Client: My target is the Cys-tRNA(Pro)/Cys-tRNA(Cys) deacylase from Bifidobacterium mongoliense, and my design is a 70-residue minibinder.

The target sequence is: MVYNRGMSKRKHHEPKTASTPATSQLTAAGIDFQVLEYEHDPDHMDQGYGIEAAARLGIDPKHVYKTLMADLGHERVIAVVPVDGHLDLKALAASVGAKKAVMADPATAQRESGYVLGGISPFGQRTRHRIVLDAGALDADRIVVSGGKRGFDVSLKPQDLIAVLDAVTAPLSTW

The starting binder is: EVKYIYHDPDVNAALVEEDGKRYVAYVDEYDDYQVVPVDIPDPDAEPAFFREDGKLYLKVGDDLQEITAQ

Modelled complex:
Amino acid sequence: MVYNRGMSKRKHHEPKTASTPATSQLTAAGIDFQVLEYEHDPDHMDQGYGIEAAARLGIDPKHVYKTLMADLGHERVIAVVPVDGHLDLKALAASVGAKKAVMADPATAQRESGYVLGGISPFGQRTRHRIVLDAGALDADRIVVSGGKRGFDVSLKPQDLIAVLDAVTAPLSTW
Amino acid sequence: EVKYIYHDPDVNAALVEEDGKRYVAYVDEYDDYQVVPVDIPDPDAEPAFFREDGKLYLKVGDDLQEITAQ
């Protein structure tokens, strides 16, 4: 057996270089995702990071999703909901069989996710968390979530998010 | 990198430093995370957060400011 072409002809064919833990997880899983970047303006935030992302990217806000952390007392969980909606904490608690959920404080959310606020991705989190995706995501071909830093998002099929993260789906949003 | 200067889990707010600038990170009335810039007139004074009438305030020494998005 002779590899007469393998060594010299094999170009440096690496997968897409990971720029965050989130894109590393997606690349390792073989997921088809698009990186969407925009210049973030920290001095002008009218309705928060997710609405800024939608406006800057020219995407309907119903297709852009924010990643929030909730505290169940004995466990913290991740909710992925549309940026133009509000998280229903009672629905979230019910979806995971808990009595009550409250928002995790900002320091805990950053420490356990390994990301900064405004750039929390459901992918590549420092600590494993159960993930609940708003069921409305399944009505879209693709959704946009943070890629792990501000101004850096990823677009992917919601079914791929569910498969990679072993996510539960439930109606989590109010408007 | 983000450095936490002071955090108050009872109020869901933290004073953070990022790239030499100071911000308040907090949970707003819609259960969303917000990060807003703040000016800290006395860096040696001990900060405190509190909520009153549903609004978030940061006190540093004698300086009191309401924390709102934008």
């Amino acid at each position: 057996m002779v590899y007469n072409r393998g060594m010299s002809k094999r170009k440096h064919h690496e997968p897409k270089t990971a720029s965050t833990p989130a894109t590393s997880q997606l690349t390792a899983a073989g997921i088809d995702f698009q990186v969407l970047e925009y210049e973030h303006d920290p001095d002008h935030m009218d309705q928060g990071y997710g609405i800024e992302a939608a406006a800057r990217l020219g995407i309907d806000p119903k297709h852009v999703y924010k990643t929030l952390m909730a505290d169940l007392g004995h466990e913290r969980v991740i909710a992925v909901v549309p940026v133009d909606g509000h998280l229903d904490l009672k629905a979230l608690a019910a979806s995971v069989g808990a009595k009550k959920a409250v928002m995790a404080d900002p320091a805990t959310a950053q420490r356990e996710s390994g990301y900064v606020l405004g750039g929390i991705s459901p992918f590549g989190q420092r600590t494993r968390h159960r993930i609940v995706l708003d069921a409305g995501a399944l009505d879209a071909d693709r959704i946009v979530v943070s890629g792990g830093k501000r101004g850096f998002d990823v677009s992917l099929k919601p079914q791929d998010l569910i498969a990679v993260l072993d996510a539960v789906t439930a109606p989590l949003s109010t408007w | 990198e983000v450095k936490y200067i002071y955090h108050d889990p009872d109020v869901n707010a933290a004073l953070v430093e990022e790239d030499g600038k100071r911000y308040v990170a907090y949970v707003d009335e819609y259960d969303d995370y917000q990060v807003v810039p703040v000016d800290i007139p006395d860096p040696d004074a001990e900060p405190a957060f509190f909520r009153e009438d549903g609004k978030l305030y940061l006190k540093v020494g004698d300086d009191l400011q309401e924390i709102t998005a934008q």

Where does the binder sit?

Consultant: The site combines hydrophobic target residues, including L68, M103, P106 and L117, with polar ones such as K66, D105, Q110 and R150. The binder meets it mainly through four strands. Every structure and binding outcome here is a computational prediction, and none comes from an assay. Each mutant is compared with the baseline, meaning the best design so far.

Client: What does K21R do, on the binder's third strand?

Consultant: It is predicted to be neutral. K21 has no steady partner in the starting design, whereas the arginine rests against target P42, and binder Y23 picks up target M45. The extra contacts bring no clear benefit, so the baseline stays.

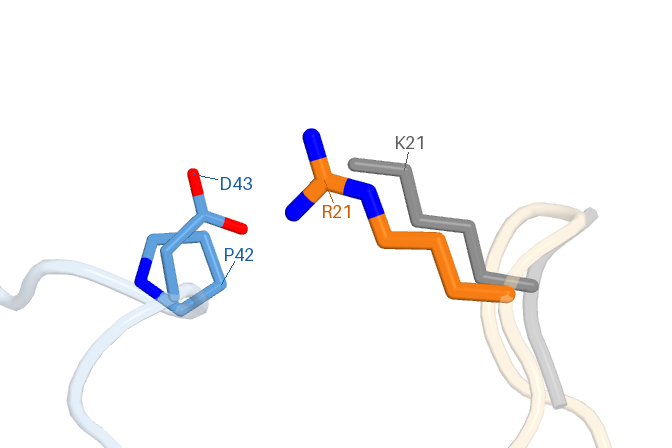
K21R is shown with target P42 and D43, with the old side chain in gray, the new one in orange and target residues in blue. Each close-up shows one of several predicted models, with close polar atoms joined by dashes; the text counts only contacts that most of the models share.

Client: And N12A, on the second strand?

Consultant: That mutant scores about level with the baseline and is not kept. Alanine lies against target D105 just as asparagine does. Elsewhere, binder H7 gains contact with D105, while binder D32 loses its packing against target K66. The asparagine's amide appears dispensable.

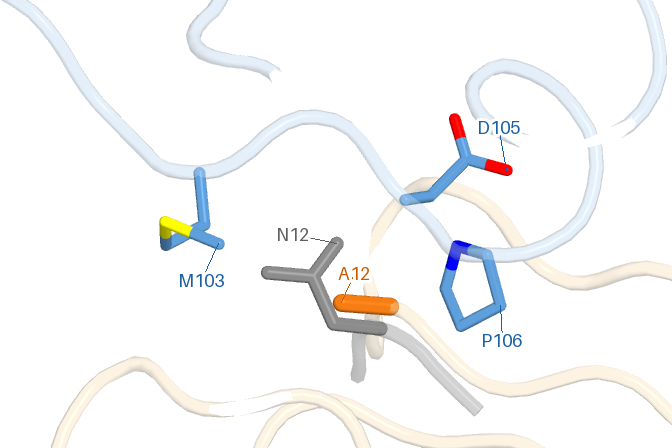
N12A is shown with target M103, D105 and P106.

Client: How does D32A fare, on the fourth strand?

Consultant: It is predicted to be severely damaging. The aspartate lies against target K66 and forms a salt bridge with it. With alanine, the binder has no reliable modelled placement, which suggests that this charge pair helps to anchor it. D32 stays.

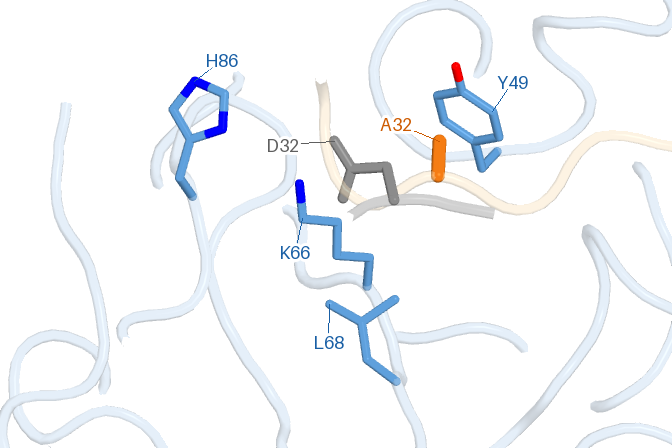
D32A appears with target Y49, K66, L68 and H86.

Client: What about D32E at the same position?

Consultant: This scores far below the baseline too. Glutamate retains the negative charge that pairs with target K66, yet no dependable binding arrangement emerges. Charge alone therefore seems insufficient: the extra methylene may put the carboxylate in an unsuitable place.

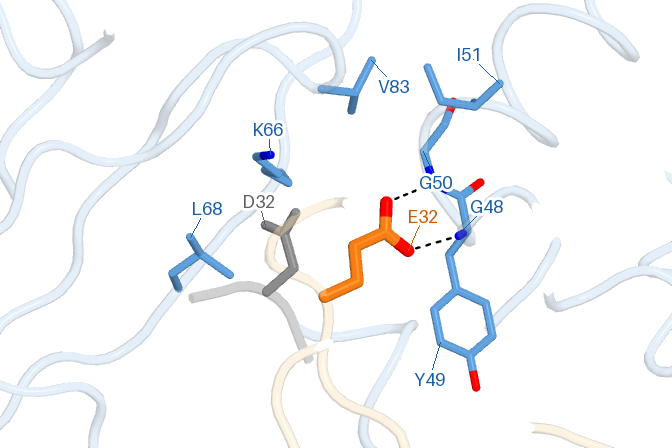
D32E appears with target residues including G48, Y49, K66 and L68.

Client: What happens with P9I, in a binder loop?

Consultant: It is a poorer predicted binder and is set aside. Proline and isoleucine both only graze target D105, but packing is lost elsewhere, between binder D32 and target K66 and between binder V35 and target Y49. Proline restricts the backbone, so replacing it might alter how the binder sits.

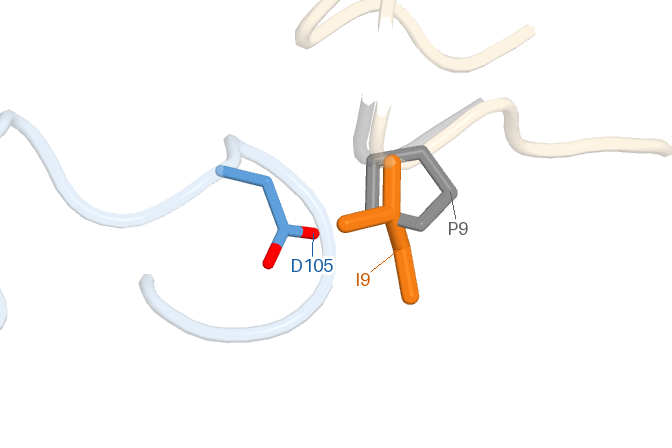
P9I is shown beside target D105.

Client: How about A25Q, on the third strand?

Consultant: The change is predicted to be beneficial, and this mutant becomes the baseline. Alanine touches target P106, whereas glutamine hydrogen-bonds to target Q110 and lies against L117. Its length and amide tip probably let it reach partners that a methyl group cannot. Binder D32 loses its packing against target K66 but keeps the salt bridge.

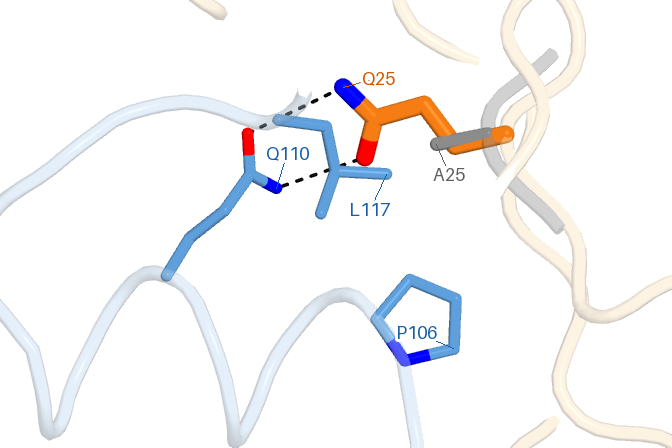
A25Q is shown with target P106, Q110 and L117.

Client: What does Y33W do, on the fourth strand?

Consultant: It is predicted to be strongly deleterious. The tyrosine nestles among target L68, M103, P106, A109 and L117, and hydrogen-bonds to the backbone of M69 and A104. With tryptophan, the binder's position becomes uncertain. The larger ring system may fit badly, and it lacks tyrosine's hydroxyl. Y33 stays.

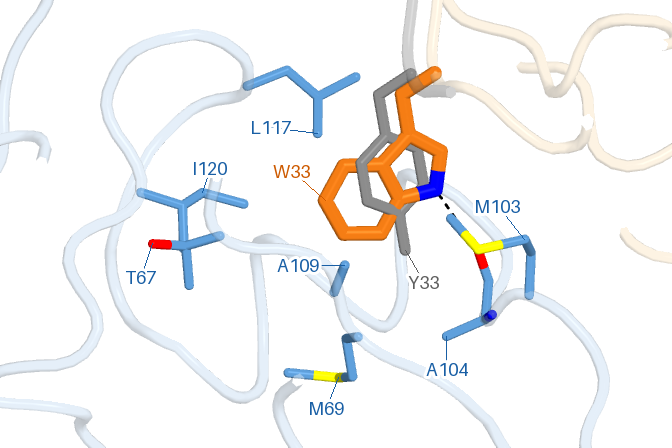
Y33W appears with target residues including M69, M103, A104, A109 and L117.

Client: And its neighbour, with D32L?

Consultant: That is a far poorer predicted binder. Leucine cannot make the salt bridge to target K66, and the complex cannot be modelled with confidence. Its branched shape roughly resembles aspartate's, so together with alanine and glutamate it suggests that this position needs both negative charge and short reach.

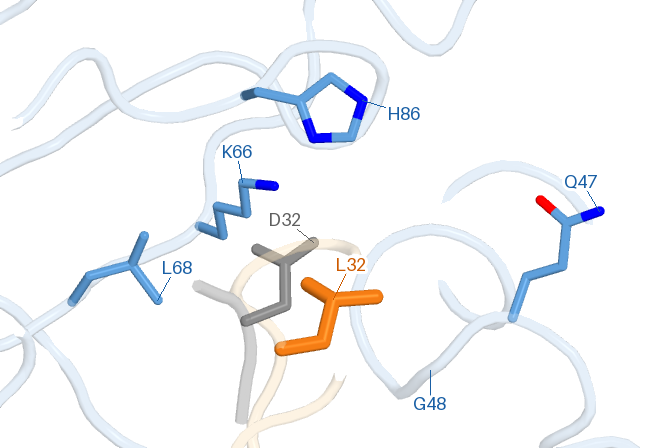
D32L appears with target Q47, G48, K66, L68 and H86.

Client: What comes of Y30Q, in the loop before the fourth strand?

Consultant: It is predicted to be harmful, so the tyrosine remains. Both side chains rest against target H86, and the contacts alone do not explain the drop. One possibility is that a flat aromatic ring suits the histidine better than a flexible amide side chain does.

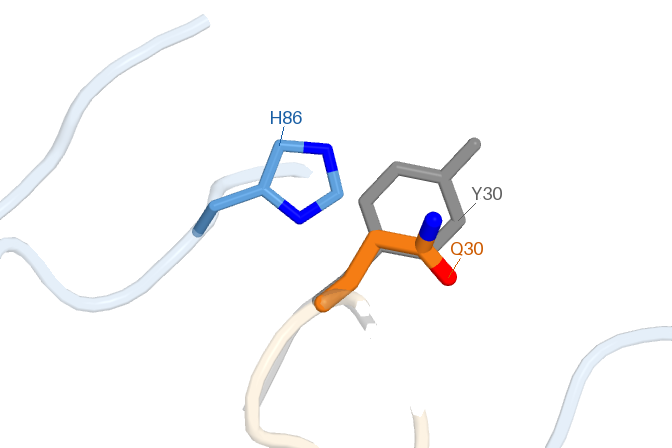
Y30Q is shown beside target H86.

Client: How does V27Y do, on the third strand?

Consultant: The mutant scores far below the baseline and is dropped. Valine fits against target M103 and P106, which also touch binder Y33. With tyrosine at 27, no trustworthy placement is found. There is probably room here for a compact hydrophobic group but not for another large ring.

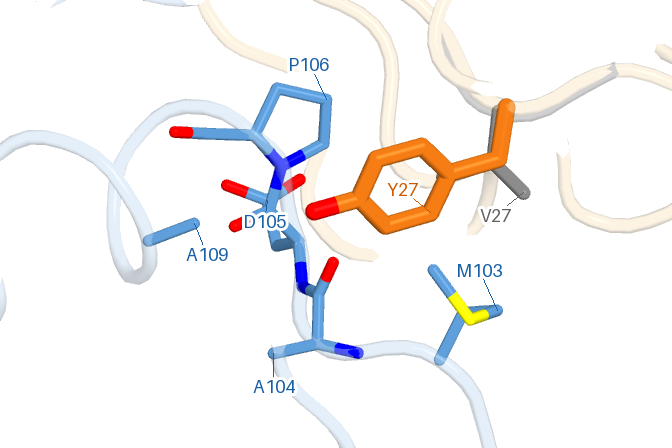
V27Y, laid onto the earlier design's pose, is shown with target M103, A104, D105, P106 and A109.

Client: What about Y33F?

Consultant: It is predicted to be highly damaging. Phenylalanine keeps the ring that lies against the target's hydrophobic residues, yet the binder no longer settles convincingly. Only the hydroxyl is removed, which points to the hydrogen bonds with the backbone of target M69 and A104 as crucial. Their loss could also account for the tryptophan result.

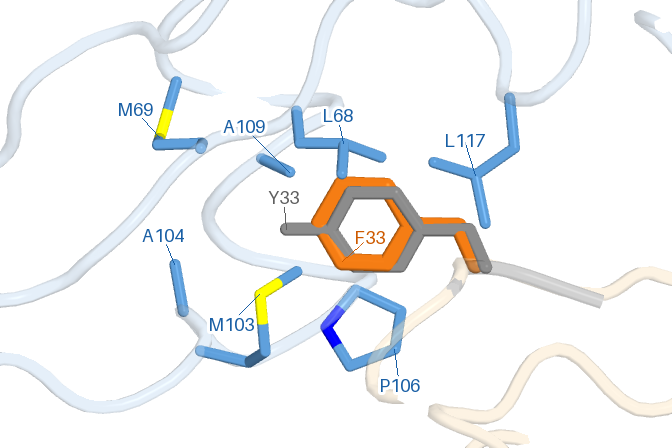
Y33F appears with target L68, M69, M103, A104, P106, A109 and L117.

Client: Returning to position 25, what does Q25E do?

Consultant: It scores far below the baseline, so glutamine stays. Glutamate still hydrogen-bonds to target Q110 and touches L117, and it even adds contact with P106, so lost contacts are not the explanation. A likely cost is that a charged group must shed water to sit against these nonpolar residues, a penalty that alanine and glutamine largely avoid.

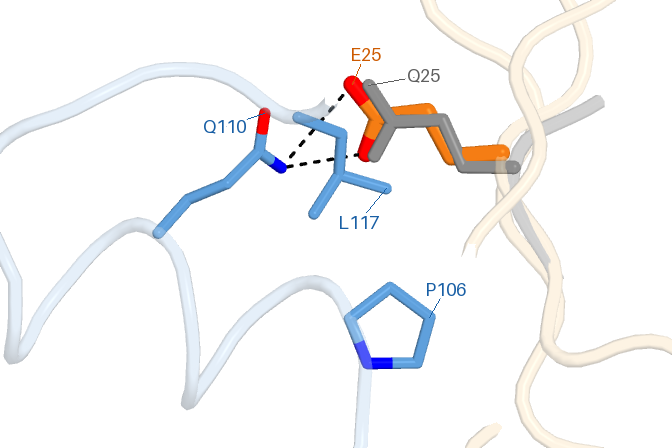
Q25E is shown with target P106, Q110 and L117.

Client: And N12K, on the second strand?

Consultant: This is a better predicted binder, and K12 joins Q25 in the baseline. Lysine preserves the contact with target D105 and adds a hydrogen bond to the backbone of target M103. Its reach probably allows that bond, and its positive charge may suit the nearby aspartate. A position where alanine makes little difference can still offer a gain.

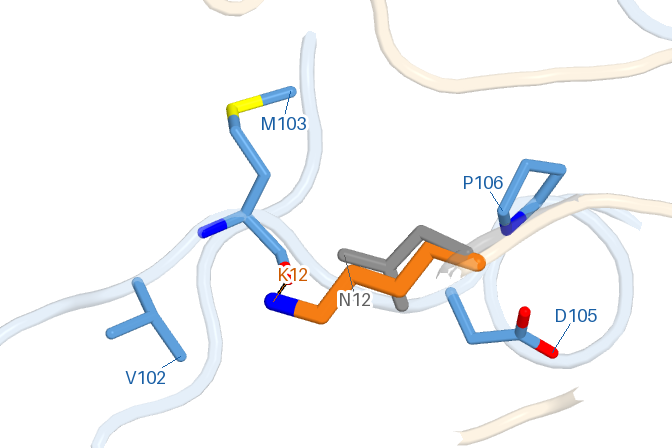
N12K is shown with target V102, M103, D105 and P106.

Client: How does Y33R fare on that baseline?

Consultant: It is predicted to be very harmful and is not kept. Tyrosine supplies hydrophobic packing and bonds to the target backbone, while arginine leaves the binding arrangement unresolved. Arginine can donate hydrogen bonds, but a flexible, charged chain seems a poor substitute for a rigid ring tipped with a hydroxyl.

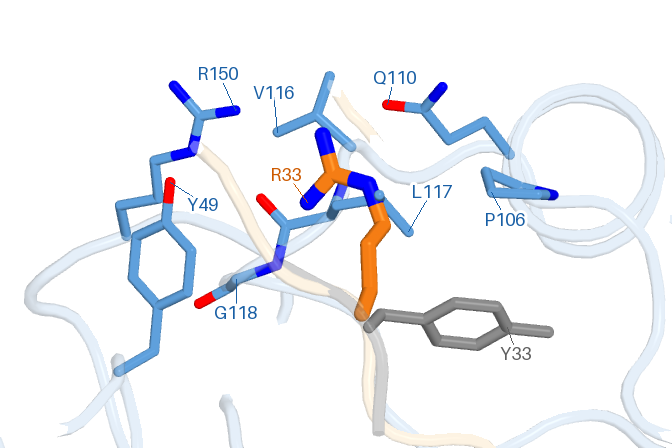
Y33R, laid onto the earlier design's pose, appears with target residues including Y49, P106, Q110, L117 and R150.

Client: What about V2I, near the binder's N-terminus, together with D31N, on the fourth strand?

Consultant: The pair is predicted to be advantageous, and both changes enter the baseline. Valine only brushes target V116 in the previous baseline, whereas the larger isoleucine sits against it. Asparagine keeps the aspartate's contacts with target L89 and M103 and adds a hydrogen bond to the backbone of target L87. Its amide can donate a hydrogen bond, unlike a carboxylate, and may be more comfortable beside hydrophobic residues. Neither change appears alone, so the credit cannot be divided.

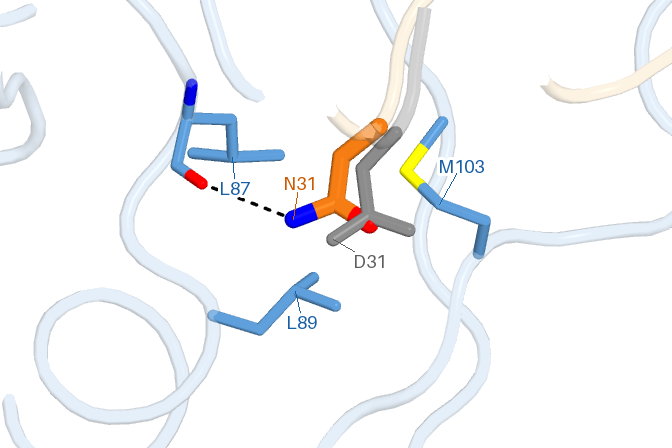
D31N is shown with target L87, L89 and M103.

Client: What does Q34L do, also on the fourth strand?

Consultant: It is predicted to be tolerated, with no clear gain, so the baseline keeps glutamine. Either side chain makes only glancing contact with target G48 and L117. Extra hydrophobicity probably achieves little where so little of it meets the target.

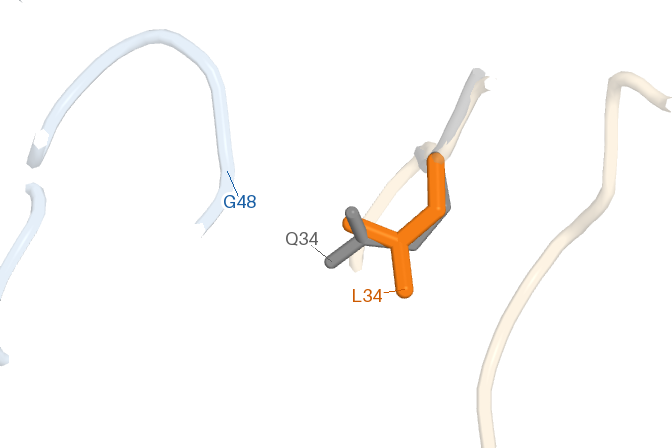
Q34L is shown beside target G48.

Client: Which design comes out best overall?

Consultant: The one carrying V2I, N12K, A25Q and D31N. It is a far better predicted binder than the starting design, and its interface is modelled with confidence.

Its sequence is: EIKYIYHDPDVKAALVEEDGKRYVQYVDEYNDYQVVPVDIPDPDAEPAFFREDGKLYLKVGDDLQEITAQ

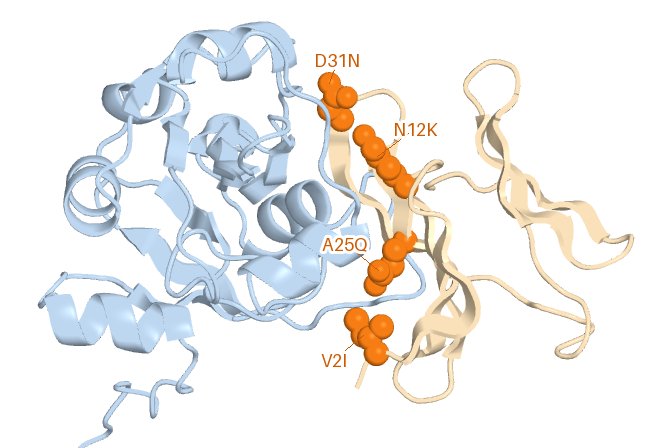
The whole final complex is shown with the target in pale blue, the binder in pale orange and the side chains that differ from the start as orange spheres.

Client: So what does this target want from a binder?

Consultant: The predictions favor a core built on binder Y33, D32 and V27. Position 33 calls for tyrosine, with its ring among hydrophobic target residues and its hydroxyl available to the backbone of M69 and A104. Position 32 calls for aspartate, paired with target K66, and position 27 suits a compact valine against target M103 and P106.

Around that core, they favor side chains that reach hydrogen-bond partners: a neutral glutamine at 25 for target Q110, and a lysine at 12 for the backbone of target M103. Binder I2 and N31 are favored as a pair, meeting target V116 and the L87 backbone respectively. Binder Y30, against target H86, and the loop residue P9 look worth keeping.

In the final model, binder Y4 and H7 also hydrogen-bond to target Q110 and D105, binder E18 and K21 form salt bridges with target R150 and D43, and binder V35 lies against target Y49 and L117. How much each of these contributes remains open.

The predictions argue against a bulky ring at 27, a negative charge at 25, and replacing D32 or Y33, even with relatives as close as glutamate and phenylalanine.